# Substitutions in a minibinder against a bacterial SnoaL-like protein

The target is a bacterial SnoaL-like domain-containing protein, and the sequence used here may represent a single domain of it. The site is a face of β-strands with its neighbouring loops, against which a 70-residue minibinder lays its helices.

Target sequence: MDRREEIIRRWFRMWLEKEDRGMETVFDEDAVYVESWGPEYRGRERIRLWFQEWNTRGTVRRWDIRQFFHKDAQTVVEWYFQNAMDDGRQEIFEGMSLIRWTEEGKIAFLQEFGCNVNRYDPYRDGPEPRFRSEGAAWF

Starting binder: SREKIEFKRQNLKFFVHIVEQFGVDAAKKLAKTNSPLSYYYTSVAHIVGEEGVGKLVSSDVEYLLEEMLR

In silico complex, binder last:
Amino acid sequence: MDRREEIIRRWFRMWLEKEDRGMETVFDEDAVYVESWGPEYRGRERIRLWFQEWNTRGTVRRWDIRQFFHKDAQTVVEWYFQNAMDDGRQEIFEGMSLIRWTEEGKIAFLQEFGCNVNRYDPYRDGPEPRFRSEGAAWF
Amino acid sequence: SREKIEFKRQNLKFFVHIVEQFGVDAAKKLAKTNSPLSYYYTSVAHIVGEEGVGKLVSSDVEYLLEEMLR
Repeated sequence: MDRREEIIRRWFRMWLEKEDRGMETVFDEDAVYVESWGPEYRGRERIRLWFQEWNTRGTVRRWDIRQFFHKDAQTVVEWYFQNAMDDGRQEIFEGMSLIRWTEEGKIAFLQEFGCNVNRYDPYRDGPEPRFRSEGAAWF
Repeated sequence: SREKIEFKRQNLKFFVHIVEQFGVDAAKKLAKTNSPLSYYYTSVAHIVGEEGVGKLVSSDVEYLLEEMLR
């Protein structure tokens, strides 16, 4: 059992269960977490704040791991993610996280890359496009 | 626009990072399920050929970006 994979599974499980069961074992004190759509959380305490606050507004329904790739002090984990927000919205993403580890085996840096699975044709109704307001960083 | 070009640069950097650090086989596996990586894999392979993809390094990013923007 790879320790890095255990830590990643613990992080995902915390979201699925809405319980902080060891933020200090997962993230370095100075860890940086970057969400695919722009938010950046600097420091473990800011990541903890985000975890606590986000879970007052929604629920993670699925965060399934598809595969891991490891090289030196880096890991890429590919995943499938689904939430249900308290206001009735649902979001589904297929994505991956690039992770850099400390020598102690904690996450030092994590950056997500994702694509919303609710794809659409902006030209469905003609040559004048209609784009949604959400940001798209994948092209 | 400059914002769109920067987004392409960042995604291209990520793609090249995956190939350089994790290998082309990892990039192919990810490209099967991740649309942005699939787009960049296909675009880059068109520029440098399938065999050329596995030889990419970070210094190739700006050249690839210029070719993709033509």

The target's strands present a hydrophobic surface made of F69, V76, M96, L98 and F113, alongside polar residues such as Q67, Q74, E78 and E94. Its loops contribute S36, R119 and the aromatic pair W138 and F139. The binder's first helix runs from that pair across the strands, the second covers F69 and E78, and the third returns toward the loops.

Every structure here is predicted, and every judgement about binding is drawn from those models, with nothing measured. Each design is made from the best one so far, called the template, and compared with it. Substitutions always refer to the binder.

## F7Y/F22L

The first design, F7Y/F22L, is inferior to the starting binder by the score. Both positions lie in helix 1. F7 only grazes the target's A136 and A137, whereas F22 nestles among its F69, H70, K71, Q74 and V76. The variant cannot be placed reliably on the target, so its contacts are unknown. Losing the well-surrounded ring at 22 seems the likelier cause, although the pair does not separate the two effects.

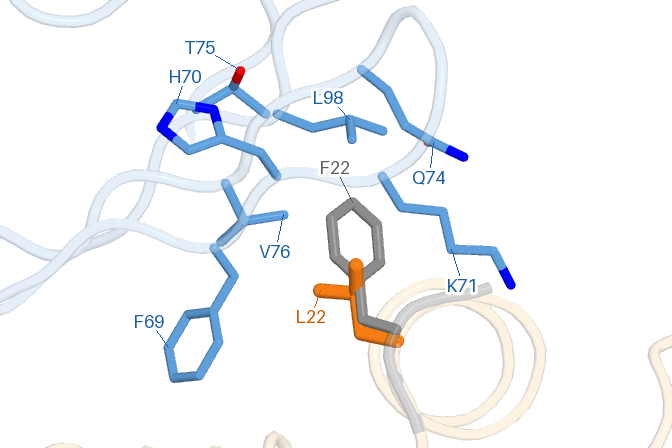
F22L is shown among target residues including F69, K71 and V76, with the old side chain in gray, the new one in orange and the target's residues in blue. These views use one predicted model apiece and draw its polar contacts as dashes; the text counts only contacts that most of the models share.

## A26Q

A26Q is also inferior by the score. The alanine, in helix 2, rests its methyl group against the target's F69, and with glutamine there is no dependable model of the complex. The helix probably lies too close to that ring to accommodate a longer, polar side chain.

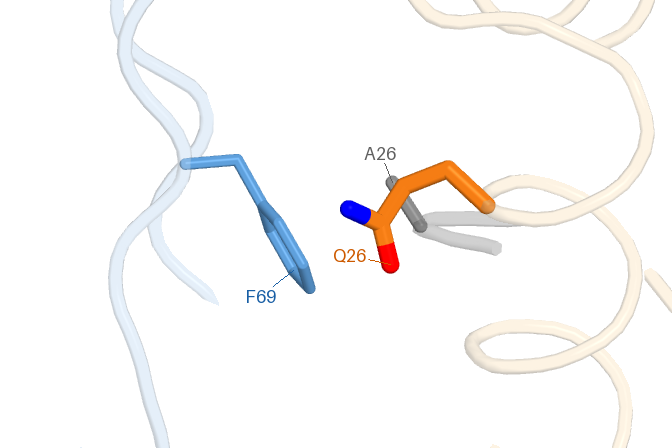
A26Q is shown beside the target's F69.

## H17W

With H17W, the design is far inferior by the score. H17, in helix 1, hydrogen-bonds to the target's Q74 while lying against its L98, a good use of a small polar ring at the border of a hydrophobic surface. The tryptophan variant's position is uncertain. A bulky indole may be unable to fit that border and keep the hydrogen bond.

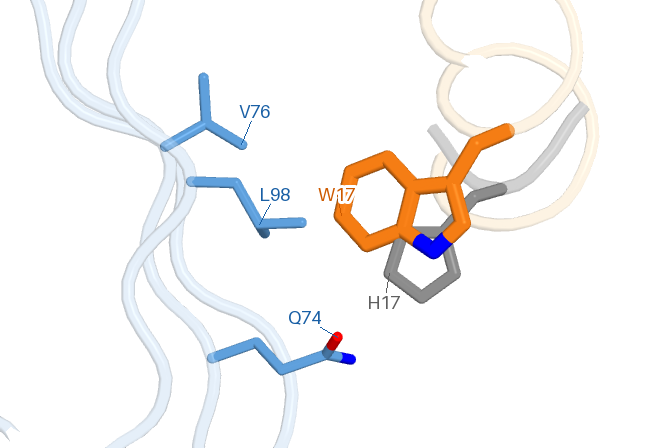
H17W is shown with the target's Q74, V76 and L98.

## F14W

By the score, F14W is inferior to the template. F14 projects from helix 1 onto the target's M96, L98 and F113, and enlarging it leaves no trustworthy bound arrangement. Since tryptophan is still aromatic and largely nonpolar, the difficulty is presumably one of size or shape.

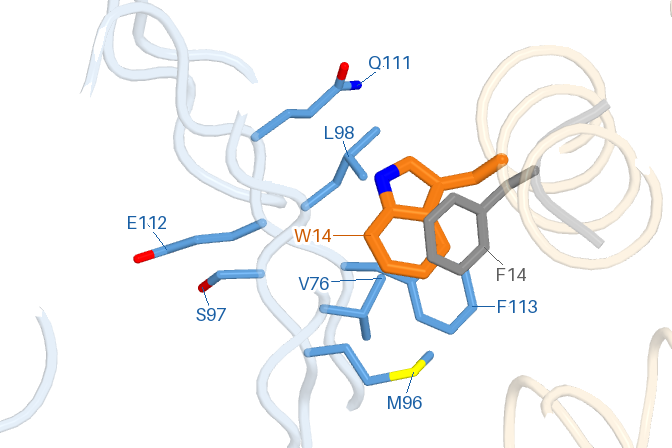
F14W appears against the target strands bearing M96, L98 and F113.

## F7R/K29E

F7R/K29E comes out about level with the template and is not carried forward. Where F7 only brushes the target's loop, R7 lies against its A137 and W138. In helix 2, E29 leans on the target's F69 as the lysine does, which suggests that this contact uses the side chain's methylenes more than its charge. Elsewhere, binder F14 loses touch with target L98. The substitutions could each be neutral, or their effects could cancel.

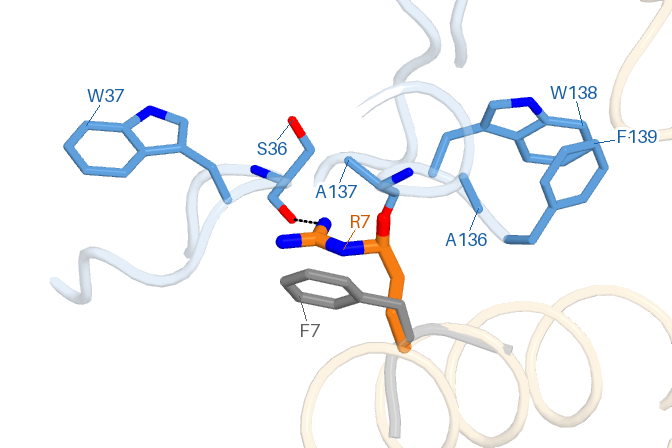
F7R is shown near the target's A137, W138 and F139, with the old binder superposed on the new pose.

## H17Y/I18L

The score is essentially unchanged by H17Y/I18L, so the template stays. Y17 preserves the hydrogen bond to target Q74 and the contact with L98, while also packing against Q74 and hydrogen-bonding to R100. Next door in helix 1, L18 hardly reaches the target's V76, on which I18 rests. A gain may be offsetting a loss. Set beside H17W, this suggests that position 17 accepts a larger ring if it can still present a polar group to Q74.

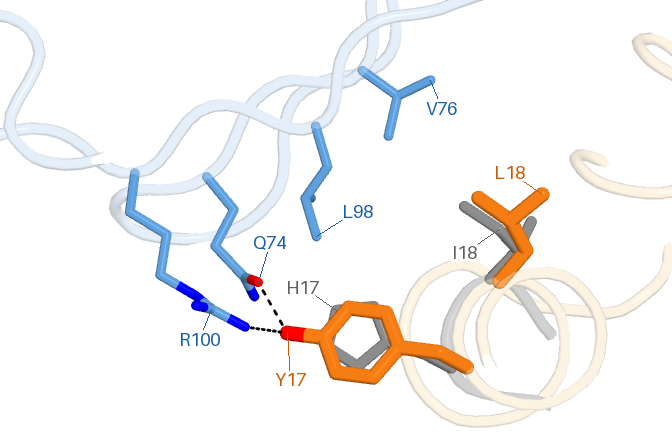
H17Y and I18L are shown with the target's Q74, V76, L98 and R100.

## F22V

F22V is far inferior by the score. The phenylalanine spans the target from F69, H70 and K71 across to Q74 and V76, and the valine variant finds no convincing placement. A short, β-branched side chain probably leaves much of that space empty, and valine is also less comfortable in a helix.

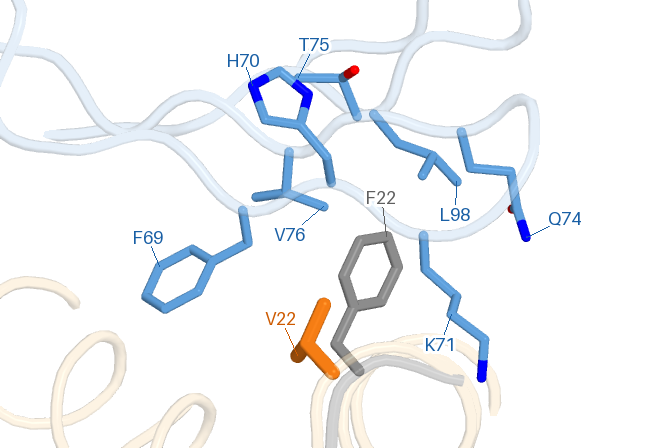
F22V is superposed on the template's pose, among target residues including F69, H70, K71, Q74 and V76.

## L30A/Y39F

The pair L30A/Y39F gives a design that is far inferior by the score. L30, in helix 2, sits against the target's F69, E78 and M96, while Y39, in helix 3, touches its F139. The new complex is too uncertain to read. Trimming leucine to a methyl removes more packing surface than deleting a hydroxyl, so L30A is the stronger suspect, though Y39F may contribute.

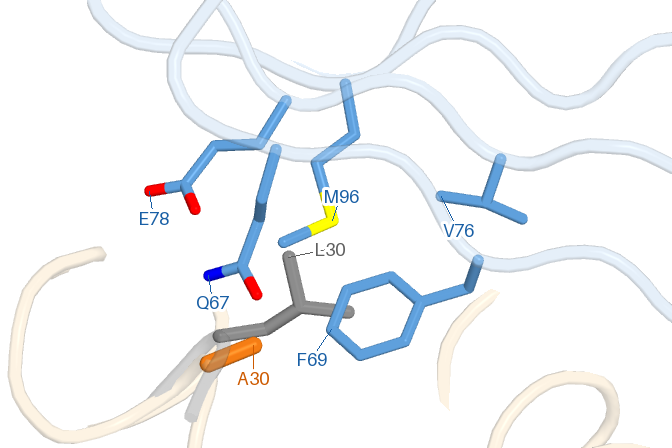
L30A is shown with nearby target residues, including F69, E78 and M96.

## N34M

N34M is neither superior nor inferior by the score, and is not retained. From the loop between helices 2 and 3, the asparagine touches the target's M96, and methionine extends that footprint to E78, E94 and G95. Meanwhile, a backbone hydrogen bond between binder Q21 and target K71 disappears. The newly covered surface is largely polar, which may be why a hydrophobic side chain gains little from it.

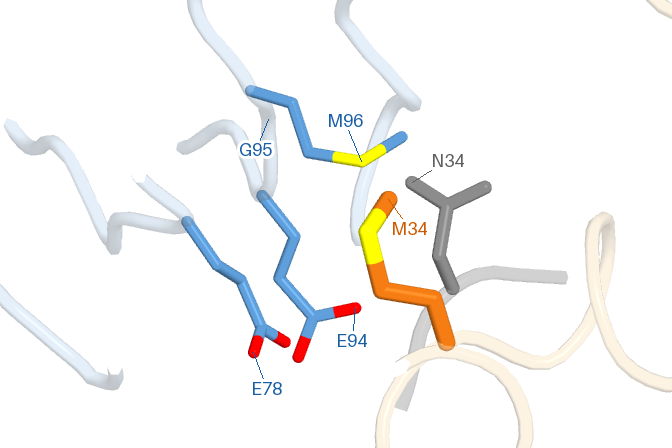
N34M is shown over the target's E78, E94, G95 and M96.

## F22E

By the score, F22E is far inferior to the template. The ring that lies among the target's F69, H70, K71, Q74 and V76 is gone, and no reliable complex emerges. Glutamate could in principle pair with K71, but the likely cost of losing aromatic packing and putting a charge beside F69 and V76 appears greater.

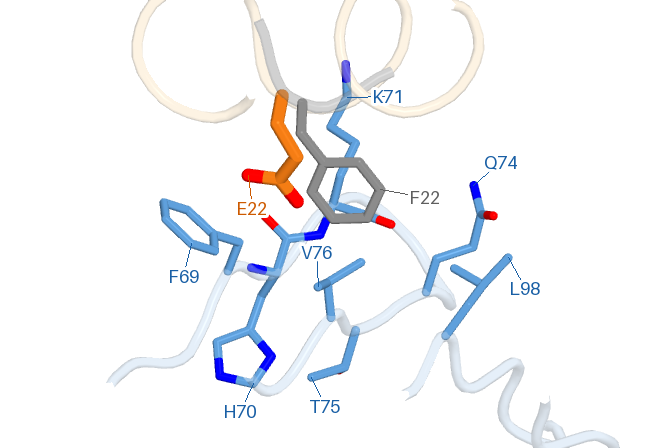
F22E is overlaid on the template's pose, near the target's F69, K71, Q74 and V76.

## F22L/L30F

F22L/L30F is likewise far inferior by the score. This exchanges a phenylalanine and a leucine that both touch the target's F69, from helices 1 and 2, and the resulting binder cannot be positioned with confidence. The composition is unchanged, so the site apparently cares where each shape sits. How the penalty divides between the substitutions is unknown.

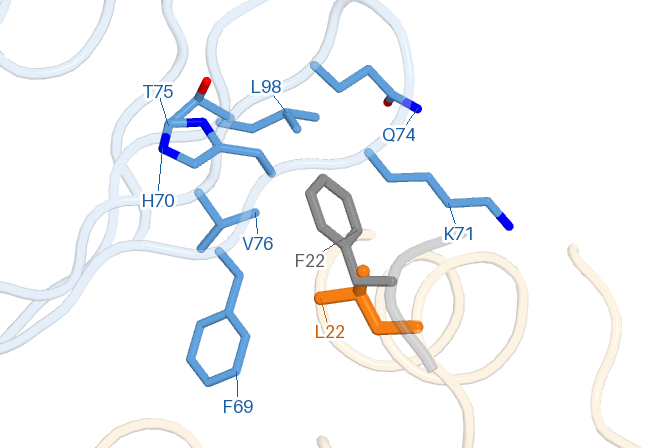
F22L is shown with surrounding target residues, including F69, H70, Q74 and V76.

## L30N

L30N yields an inferior design by the score. Asparagine is not much smaller than leucine, but it brings an amide to a position that contacts the target's F69, E78 and M96. Its own contacts cannot be assigned. Together with the alanine and phenylalanine designs, both of which carry a second substitution, this suggests a preference for a medium-sized aliphatic side chain.

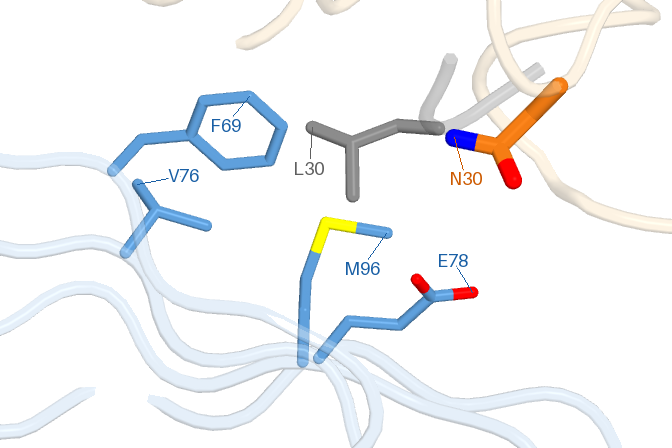
L30N is superposed on the template's pose, with the target's F69, V76, E78 and M96.

## K8L/P36L

K8L/P36L is far superior by the score and becomes the template. In helix 1, K8 lies against the target's F139, whereas L8 has no persistent partner. Near the start of helix 3, P36 touches the target's C115 and W138, and L36 settles on F113 instead. Binder Y39 gains a contact with target W138, while the contact of F14 with target L98 and the backbone hydrogen bond between Q21 and target K71 are lost.

Leucine against an exposed phenyl ring is a plausible source of the gain, and replacing proline may also let helix 3 adjust. L8 could help indirectly through the binder's own fold, however, so neither substitution can be credited alone.

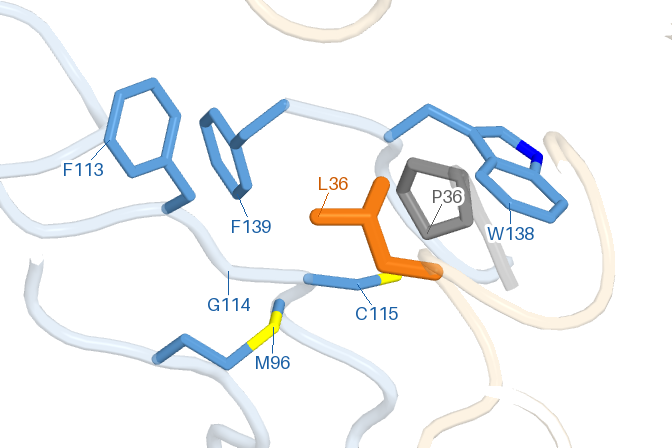
P36L is shown among target residues including F113, C115 and W138.

## Q10K/L36M

Adding Q10K/L36M makes the design superior by the score, and both substitutions are carried forward. Q10, in helix 1, only skims the target's F113. K10 lies along that ring and hydrogen-bonds to the backbone of target S36, a natural arrangement for a hydrocarbon stem ending in an amine. At binder position 36, methionine contacts the target's W138 in place of F113. Binder F22 also picks up target T75, and K29 gains a backbone hydrogen bond with target Q67. The pair may work by covering F113 and W138 together, though their separate contributions are unresolved.

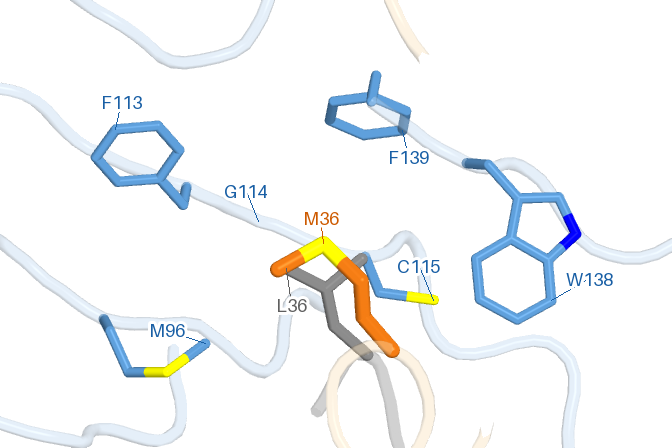
L36M is shown with target residues including M96, F113 and W138.

## F7R

On its own, F7R is superior by the score and joins the template. The phenylalanine makes only glancing contact with the target's W138. Arginine hydrogen-bonds to the W138 backbone and lies against both W138 and F139, so its reach and its donor groups probably help to hold this end of the target. The level result for F7R/K29E need not conflict with this: that design has a second substitution and a different template, and its arginine lacks this hydrogen bond.

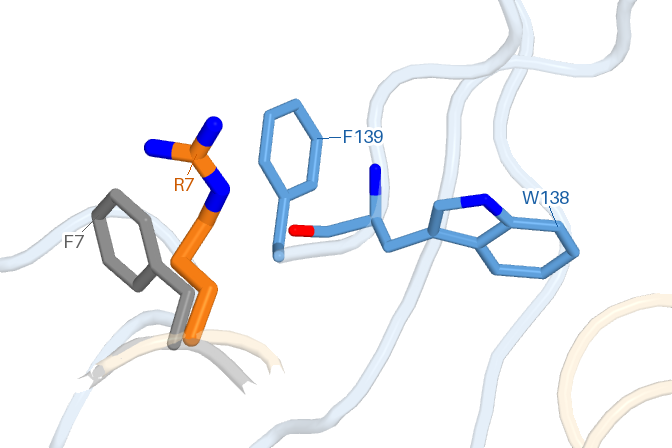
F7R is shown beside the target's W138 and F139.

## N11L/A26I

N11L/A26I is far inferior by the score, leaving the template as it is. In this template N11, in helix 1, only grazes the target's F113 and W138, and leucine does the same. I26 touches target F69, as alanine does. The losses are nearby: binder F22 lets go of target H70, and the backbone hydrogen bond between K29 and target Q67 disappears. Extra bulk at 26 may nudge helix 2 outward, which would agree with A26Q, but these modest changes do not fully explain so large a drop, and N11L may share in it.

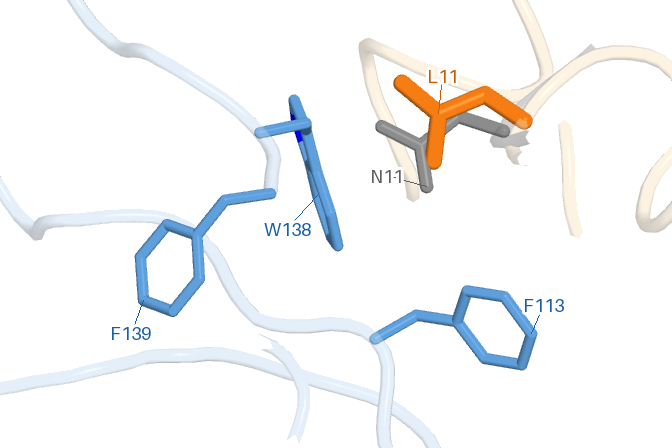
N11L is shown with the target's F113, W138 and F139.

## F7R/K8L/Q10K/P36M and what the target favors

The best design of the series is F7R/K8L/Q10K/P36M. It is far superior to the starting binder by the score, and its interface is predicted with confidence.

Final binder: SREKIERLRKNLKFFVHIVEQFGVDAAKKLAKTNSMLSYYYTSVAHIVGEEGVGKLVSSDVEYLLEEMLR

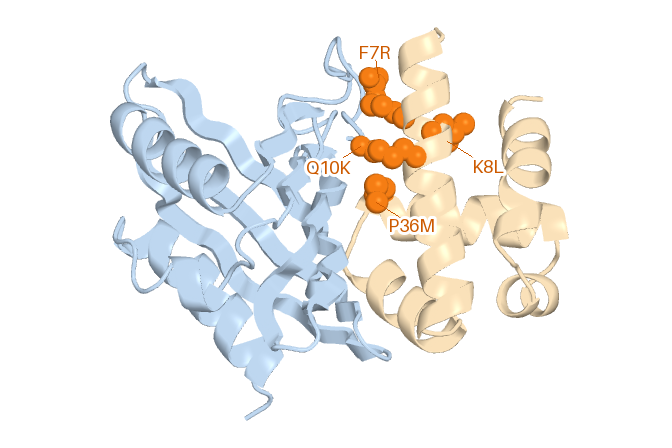
The whole final complex is shown with the target in pale blue, the binder in pale orange and the side chains that differ from the start as orange spheres.

The predictions favor a closely fitted hydrophobic core over the target's strands. On the binder, that means phenylalanine at 14 against V76, M96 and F113, phenylalanine at 22 among F69, K71 and their neighbours, a small residue at 26 facing F69, and leucine at 30 between F69 and M96. Binder N34 and L37 also cover M96. Around this core, the models place polar partners: histidine, or possibly tyrosine, at 17 for the target's Q74, T33 for its Q67 and E78, and S35 for its E94 and R119. Positions 33, 35 and 37 are never varied, so their importance rests on contacts alone.

The gains in predicted binding come at the end of the site formed by F113 and the loops. There the models favor long side chains that can both lie on aromatic rings and donate hydrogen bonds: binder R7 to the backbone of target W138, and K10 to the backbones of target S36 and F139. They also favor designs with leucine or methionine at 36 and leucine at 8, although these arrive only in paired substitutions.

The predictions argue against tryptophan at 14 or 17, a smaller or charged residue at 22, added bulk at 26, and a polar residue, or probably one of very different size, at 30. Extra contact alone, as with N34M, is not enough. The designs they favor keep the core's shapes intact and add side chains suited to the aromatic rings and exposed backbone beside it.